The site on bacteriohemerythrin poses a problem of mixed chemistry. Aromatic and aliphatic side chains lie among acids and bases on a mostly helical surface, so a binder has to cover nonpolar patches while accommodating the charges beside them. Nothing here was measured in an assay: all structures and binding effects are a model's predictions.

Target sequence: MRFDWDQKYEIGNELIDKEHQVFVELIRNVAYSIEDDAESDYIVRLLTEVEKYAEFHFLSEENIMISCRYPERERHRQLHLQLSRRLRDHIEAYQRGESEAVAVLEFLMDWFAQHTVREDLRLAEHIGRLNAHGSA

Starting design, a 93-residue minibinder: SEDEELYAAVRRQYQQLKALLESGVELTDEVFELIIDTKLSIAILKELVADAPPELVRRADSLFADAFKLFREYLARKRREKRRRRRRRRRGR

The predicted pose of the binder on its target:
């Protein structure tokens, strides 16, 4: 039986949790393309899709941070920029033949985990504190 | 500790997957999904236990490396099976 802890690390914001589910599906699409021995140009298209979705997702989170006056918004935004640059660097290295598709997939999983656990949980905890105090 | 319980659960998931693949199971989409889900669970585990004692951090890192190796072995098996199916079709029925 698979360990069923997905709900334990959902961050508790409905929009962001849905966006993370889309991230996972995009990562799975990259994995399937590797399994199918897809052409490198097609794999690059899927990686670019992840990159563009990350840009949307980071902007979506930043809008939430503005609306809830998140005190660490600028630090979180700087981490988004750092993550975006790392992803671009890996895509370009793959395009140049300097890395294998499986290595980029491994990076994506680690990258998603870092973003989700380290940064988005902190945002969700802040929103949760506001809701508890504001509704009381 | 809660961190050690989490590691143990994810490790069991990995060990079950590894045993399944070693049994010679047919490499279906369902098996591939189990591999991807397990790898993602391990990636999340690494981040959740990042502040645990160093021994546990090292065990999570090792599990991540093991899962990467298992995935490469899966891909190699999948490619060999594709080649065998192509040879059978060329020889005809």
């Amino acid at each position: 039986m698979r360990f069923d802890w997905d709900q334990k690390y959902e961050i508790g914001n409905e929009l962001i949790d849905k966006e993370h589910q889309v991230f996972v599906e995009l990562i799975r699409n990259v994995a399937y393309s590797i399994e199918d021995d897809a052409e490198s140009d097609y794999i690059v298209r899927l990686l670019t899709e992840v990159e563009k979705y990350a840009e949307f997702h980071f902007l979506s989170e930043e809008n939430i941070m503005i609306s809830c006056r998140y005190p660490e918004r600028e630090r979180h935004r700087q981490l988004h920029l750092q993550l975006s640059r790392r992803l671009r660097d890996h895509i370009e290295a793959y395009q140049r033949g300097e890395s294998e598709a499986v290595a980029v997939l491994e990076f994506l999983m680690d990258w998603f985990a870092q973003h989700t656990v380290r940064e988005d949980l902190r945002l969700a905890e802040h929103i949760g504190r506001l809701n508890a105090h504001g509704s009381a | 500790s809660e961190d050690e319980e989490l590691y143990a659960a994810v490790r069991r998931q990995y060990q079950q997957l590894k045993a399944l693949l070693e049994s010679g199971v047919e490499l279906t989409d369902e098996v591939f999904e189990l591999i991807i889900d397990t790898k993602l669970s391990i990636a999340i585990l690494k981040e959740l236990v990042a502040d645990a004692p160093p021994e546990l951090v090292r065990r999570a890192d090792s599990l991540f490396a093991d899962a990467f190796k298992l995935f490469r072995e899966y891909l190699a098996r999948k490619r060999r099976e594709k080649r065998r199916r192509r040879r059978r079709r060329r020889r005809g029925r």

The binder's second helix runs across the site, from target Tyr32 past Met109 to Val117. Its third helix covers target Val102 and Leu105 and presents basic side chains to target Glu35 and Asp37, while its first helix touches target Phe3 and Trp5. Each variant is made from, and compared with, the working design, meaning the best one so far.

## Variant 1: F71W

F71W is predicted to weaken binding and is not kept. In the binder's third helix, Phe71 rests against target Val102 and Leu105, and tryptophan meets the same residues. The larger ring gains no new partner, but the contacts do not explain why it does worse.

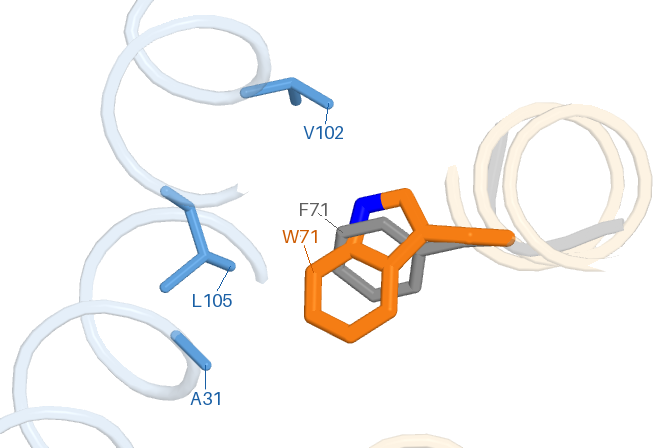
F71W beside target Ala31, Val102 and Leu105, with the old side chain in gray, the new one in orange and target residues in blue. In every panel, a dashed line is a polar contact in that particular model; the text counts only contacts that most of the models share.

## Variant 2: S41N/K82R

With S41N/K82R, computed binding goes up, and this becomes the working design. In the third helix, binder Arg82 keeps the lysine's hydrogen bond to the backbone of target Glu35, lies against Asp36, and adds salt bridges to Asp36 and Asp37. In the second helix, binder Asn41 only grazes target Phe3, whereas serine lay against Trp5. Arginine's broad guanidinium group plausibly suits the clustered acids, though neither mutation is tested alone.

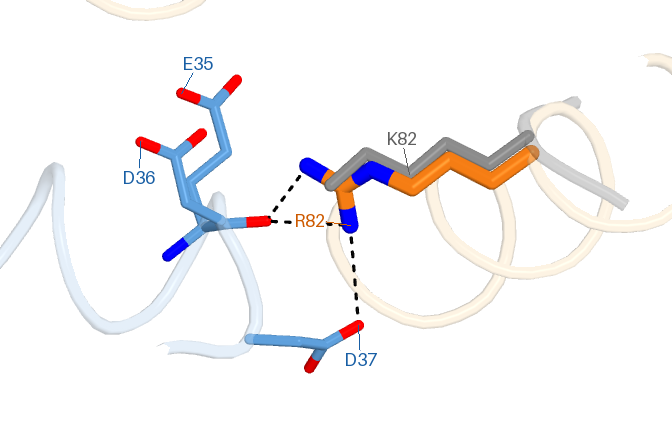
K82R with target Glu35, Asp36 and Asp37.

## Variant 3: K39N/Y74R

K39N/Y74R is expected to be a weaker binder and is set aside. Binder Lys39, in the second helix, pairs with target Glu106 and lies along Met109; the short, neutral asparagine loses that salt bridge and only brushes Met109 and Ala113. Binder Arg74 replaces the tyrosine's hydrogen bond and packing against target Glu35 with a salt bridge. The binder also shifts, and its Phe32 leaves target Tyr32 and Glu35, so the cost may be spread over several positions.

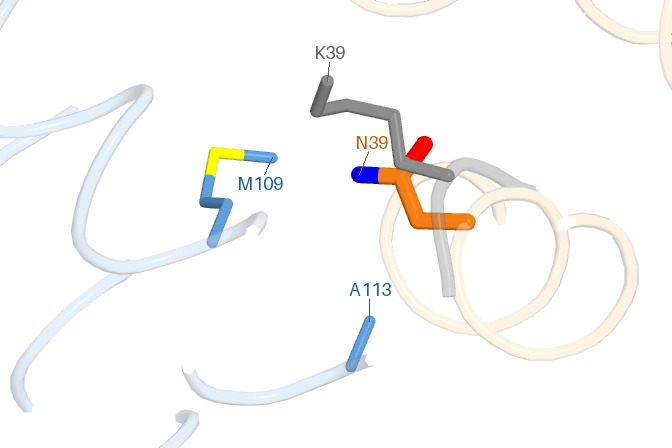
K39N near target Met109 and Ala113, with the old binder laid onto the new pose.

## Variant 4: L34W/L75H

Computed binding falls sharply with L34W/L75H, and both mutations are dropped. Binder position 34 has no consistent target contact as either residue. In the third helix, Leu75 touches target Ile34 and Glu35, while histidine touches Ile34 and Val102. The binder moves, losing the salt bridge from its Lys46 to target Asp110. A polar ring may suit the leucine's place poorly, or tryptophan may disturb the binder's own packing; the pair cannot separate these possibilities.

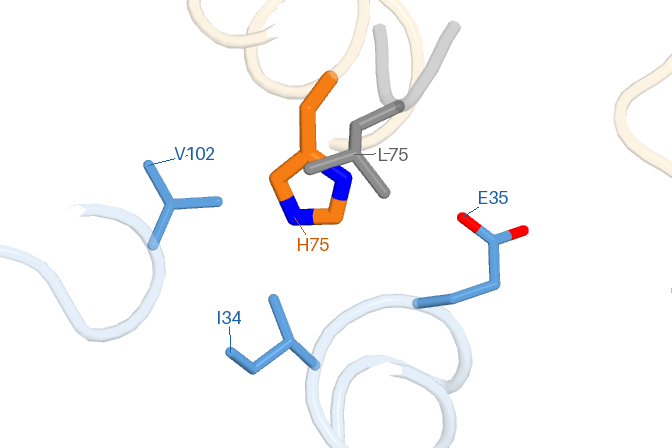
L75H among target Ile34, Glu35 and Val102.

## Variant 5: A43W/R82K

A43W/R82K makes the design less likely to bind, by the model, and is not carried forward. The small Ala43 of the binder's second helix sits against target Met109, whereas tryptophan reaches Asp110, Ala113 and Gln114 in a shifted complex. Back at binder position 82, lysine retains only the salt bridge to target Asp36. Crowding at 43 and the loss of arginine's wider reach could both contribute.

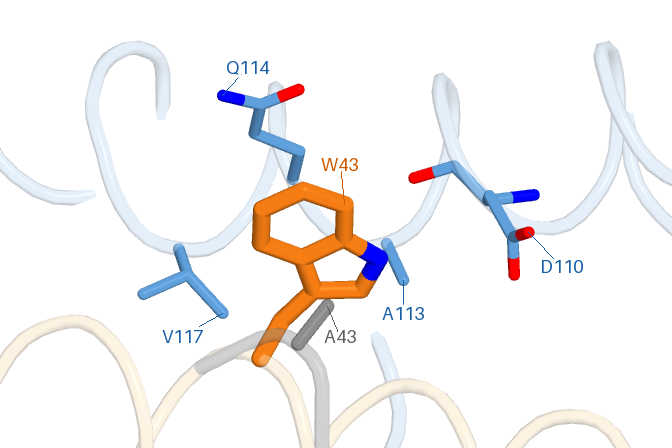
A43W with target Asp110, Ala113, Gln114 and Val117, the old binder superimposed on the new pose.

## Variant 6: D37E/F68M

For D37E/F68M, computed binding goes down, leaving the working design as it is. Binder Asp37 forms a salt bridge with target Arg28, but glutamate, with the same charge and an extra methylene, hardly meets Arg28 or Trp5. Binder Met68 keeps the phenylalanine's contact with target Glu106 and loses Val102. Both mutations look mild, yet each gives up an interaction, suggesting that length and shape matter here.

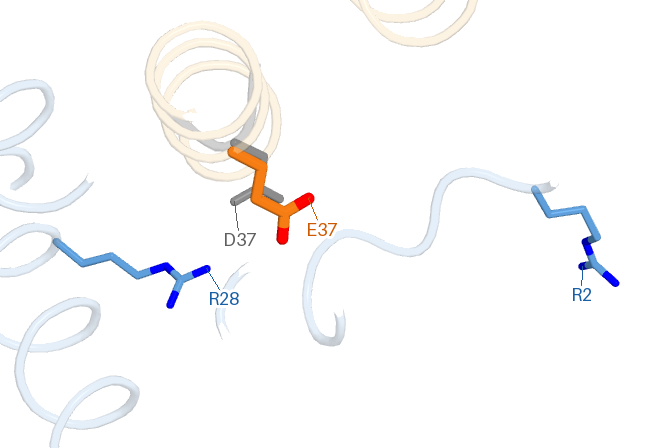
D37E alongside target Arg2 and Arg28.

## Variant 7: E33P/E47R

E33P/E47R leaves computed binding about the same and is not adopted. In the working design, binder Glu47 lies close to the like-charged target Asp110. Arginine turns this into a salt bridge and also touches target Arg118. Earlier in the second helix, Pro33 gives up the glutamate's salt bridge to target Arg28 and hydrogen bond to Tyr32. A gain at one position may cancel a loss at the other.

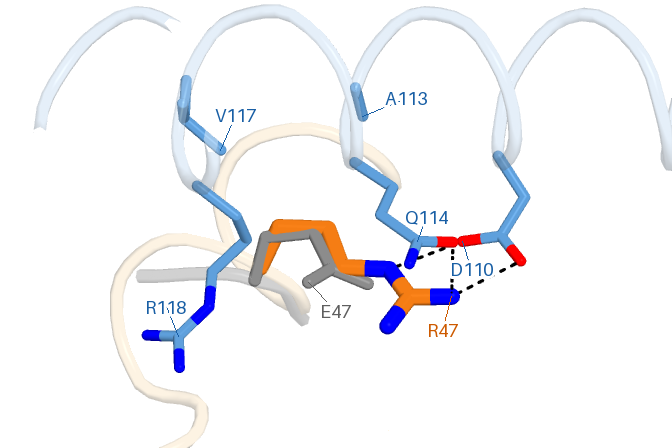
E47R with target Asp110, Ala113, Gln114, Val117 and Arg118.

## Variant 8: E47H

E47H is predicted to strengthen binding and joins S41N/K82R in the working design. Binder His47 keeps the glutamate's packing against target Ala113, Gln114 and Val117, and hydrogen bonds to both the side chain and backbone of Asp110. It also contacts target Arg118, with a hydrogen bond from its own backbone, while binder Asp51 gains a salt bridge to that arginine. This gain belongs to a single mutation, probably because a compact polar ring replaces charge repulsion with hydrogen bonding.

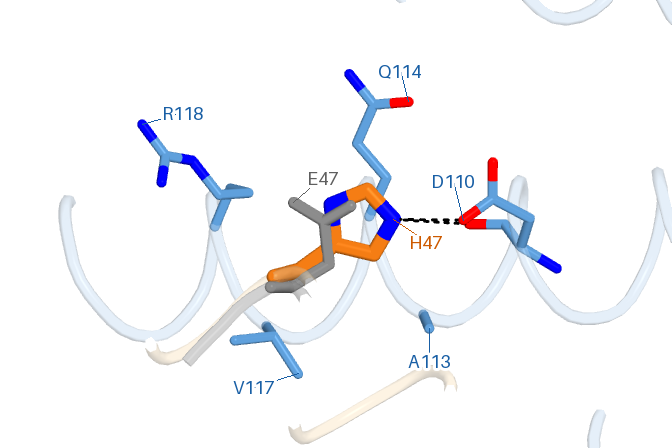
E47H with target Asp110, Ala113, Gln114, Val117 and Arg118.

## Variant 9: I44F/K69R

The model finds I44F/K69R about as likely to bind as the working design, which stays in place. Binder Ile44, in the second helix, touches target Phe3, Trp5, Lys8, Tyr9 and Val117. Phenylalanine leaves Phe3 and Lys8 and reaches target Phe112, Ala113 and Thr116, while binder Val10 loses target Trp5. This looks like an exchange of nonpolar contacts. Binder position 69 has no lasting target partner before or after.

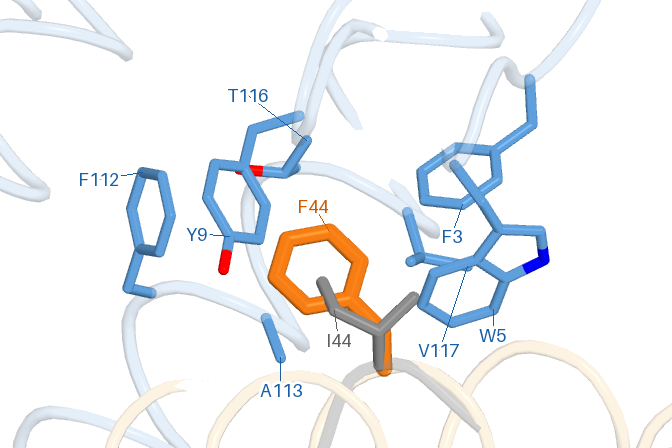
I44F amid target Phe3, Trp5, Tyr9, Phe112, Ala113, Thr116 and Val117.

## Variant 10: L6I/I44F

With L6I/I44F, predicted binding is essentially unchanged, and neither mutation is kept. In the binder's first helix, Ile6 touches target Trp5 as leucine did. Binder Phe44 here retains all of the isoleucine's partners and adds target Phe112, Ala113 and Thr116, but the backbone of binder His47 loses its hydrogen bond to target Arg118. Touching more residues does not by itself improve the prediction.

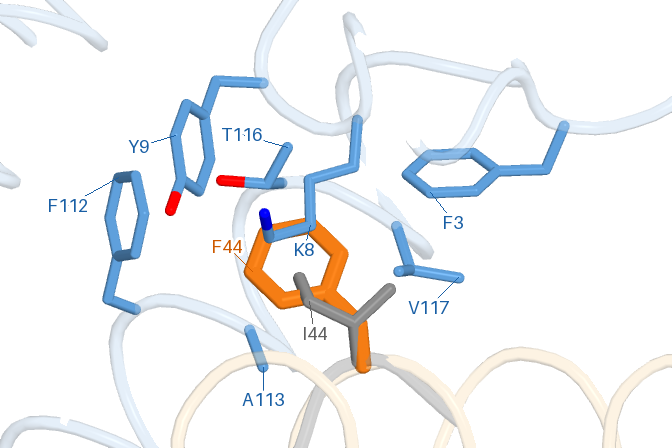
I44F amid target Phe3, Lys8, Tyr9, Phe112, Ala113, Thr116 and Val117.

## Variant 11: F32M/H47F

F32M/H47F is expected to be a much weaker binder and is discarded. Binder Phe47 still lies against target Asp110, Gln114 and Val117, but all of the histidine's hydrogen bonds are gone. Binder Met32 holds target Ala31 and Tyr32 and loses Glu35, and binder Glu33 lets go of Tyr32. A nonpolar ring beside an aspartate is a plausible penalty, although both ends of the second helix change at once.

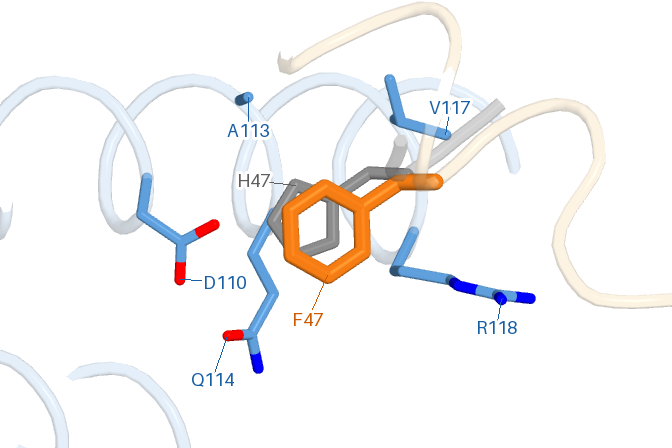
H47F with target Asp110, Ala113, Gln114, Val117 and Arg118.

## Variant 12: I44L

I44L has little effect on computed binding, so isoleucine stays. Binder Leu44 keeps target Trp5 and Tyr9, gains Ala113, and loses Phe3, Lys8 and Val117. Binder Leu6 and Val10 also come away from target Trp5. This patch appears to tolerate a differently branched hydrophobic side chain.

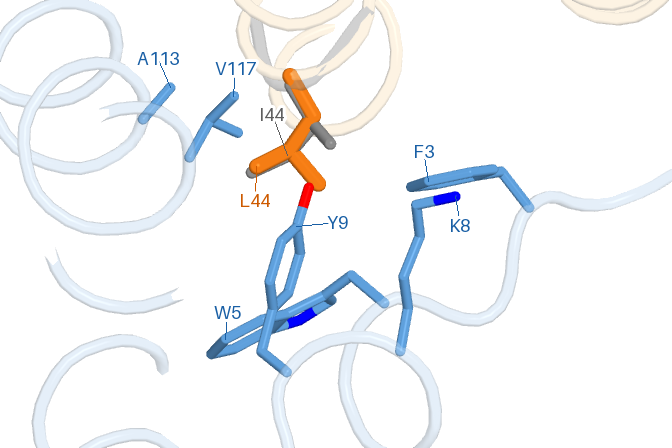
I44L beside target Phe3, Trp5, Lys8, Tyr9, Ala113 and Val117.

## Variant 13: D51E/R72M

Computed binding holds roughly level with D51E/R72M, and the pair is not retained. In a binder loop, Glu51 loses the aspartate's salt bridge to target Arg118 and finds no stable replacement. In the third helix, Met72 trades the arginine's salt bridge to target Glu100 for contact with Val102. These ion pairs may contribute little, as is common where water competes for the charges, or the new packing may compensate.

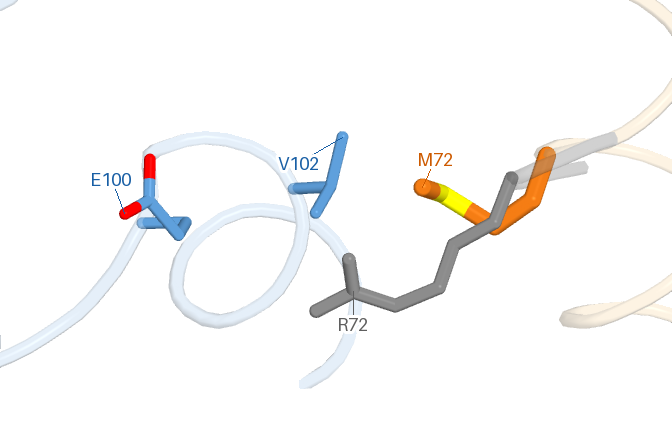
R72M near target Glu100 and Val102.

## Variant 14: I44F/L48M

I44F/L48M is predicted neither to strengthen nor to weaken binding appreciably, and the working design stands. Binder Phe44 again reaches target Phe112, Ala113 and Thr116. One helical turn along, Met48 keeps the leucine's contact with target Val117. Both positions lose target Phe3, which suggests that this contact can be traded for packing elsewhere.

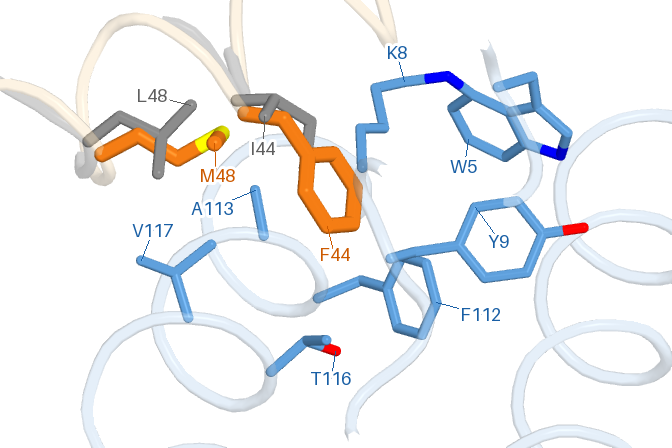
I44F/L48M with target Trp5, Lys8, Tyr9, Phe112, Ala113, Thr116 and Val117.

## Variant 15: I44F

On its own, I44F gives about the same computed binding and is not taken up. The ring keeps target Trp5 and Val117 and exchanges Phe3, Lys8 and Tyr9 for Phe112, Ala113 and Thr116. With the mutation isolated, it seems unlikely that its earlier companions were masking a benefit.

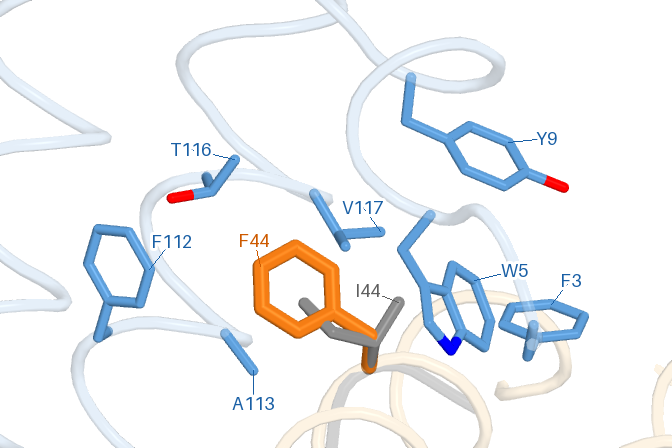
I44F beside target Phe3, Trp5, Tyr9, Phe112, Ala113, Thr116 and Val117.

## Variant 16: H47Y/F64Y

H47Y/F64Y is less likely to bind, by the model, and is left behind. Binder Tyr47 preserves most of the histidine's interactions but lacks the hydrogen bond to the backbone of target Asp110. In the third helix, Tyr64 hydrogen bonds to that same aspartate in place of the phenylalanine's packing against target Glu106 and Asp110. Either the larger ring at 47 or the lost packing at 64 could be responsible.

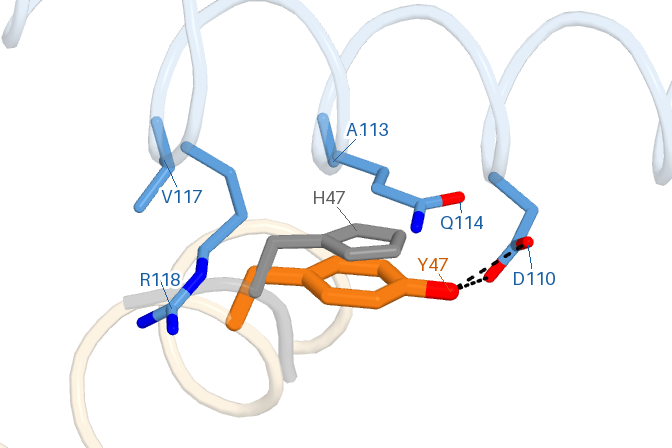
H47Y with target Asp110, Ala113, Gln114, Val117 and Arg118.

## The resulting design

The best design overall is variant 8, carrying S41N/E47H/K82R. It is expected to be a much stronger binder than the starting design, and its interface is predicted with confidence. In this complex, binder Asn41 rests against target Trp5 and hydrogen bonds to Lys8.

Final sequence: SEDEELYAAVRRQYQQLKALLESGVELTDEVFELIIDTKLNIAILKHLVADAPPELVRRADSLFADAFKLFREYLARKRRERRRRRRRRRRGR

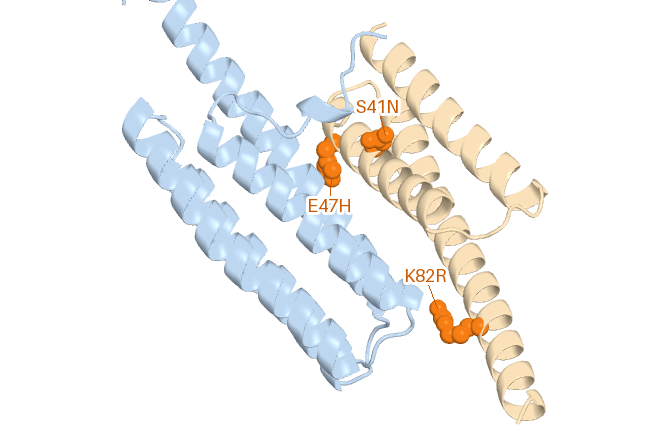
The whole final complex, with the target in pale blue, the binder in pale orange and side chains that differ from the start as orange spheres.

## What this target wants

The predictions favor nonpolar packing along the binder's second and third helices, with polar groups matched to the target's charges. The clearest preference is for histidine over glutamate at binder position 47, where it hydrogen bonds to target Asp110. Binder Arg82, facing the acidic stretch from target Glu35 to Asp37, is favored together with Asn41.

Binder Phe71 is preferred to tryptophan over target Val102 and Leu105. Less certainly, because the evidence comes from paired mutations, the predictions favor keeping the binder's aromatic Phe32, Phe64, Phe68 and Tyr74, its aliphatic Leu75 and its small Ala43, along with Asp37 and Lys39 opposite target Arg28 and Glu106. Binder position 44 accepts isoleucine, leucine or phenylalanine about equally, and the salt bridges from positions 51 and 72 appear replaceable.

The modelled results argue against placing an acid beside target Asp110. They also counsel caution with rings larger than histidine at binder position 47, with bulk at 43, and with seemingly conservative swaps that give up established packing on the third helix.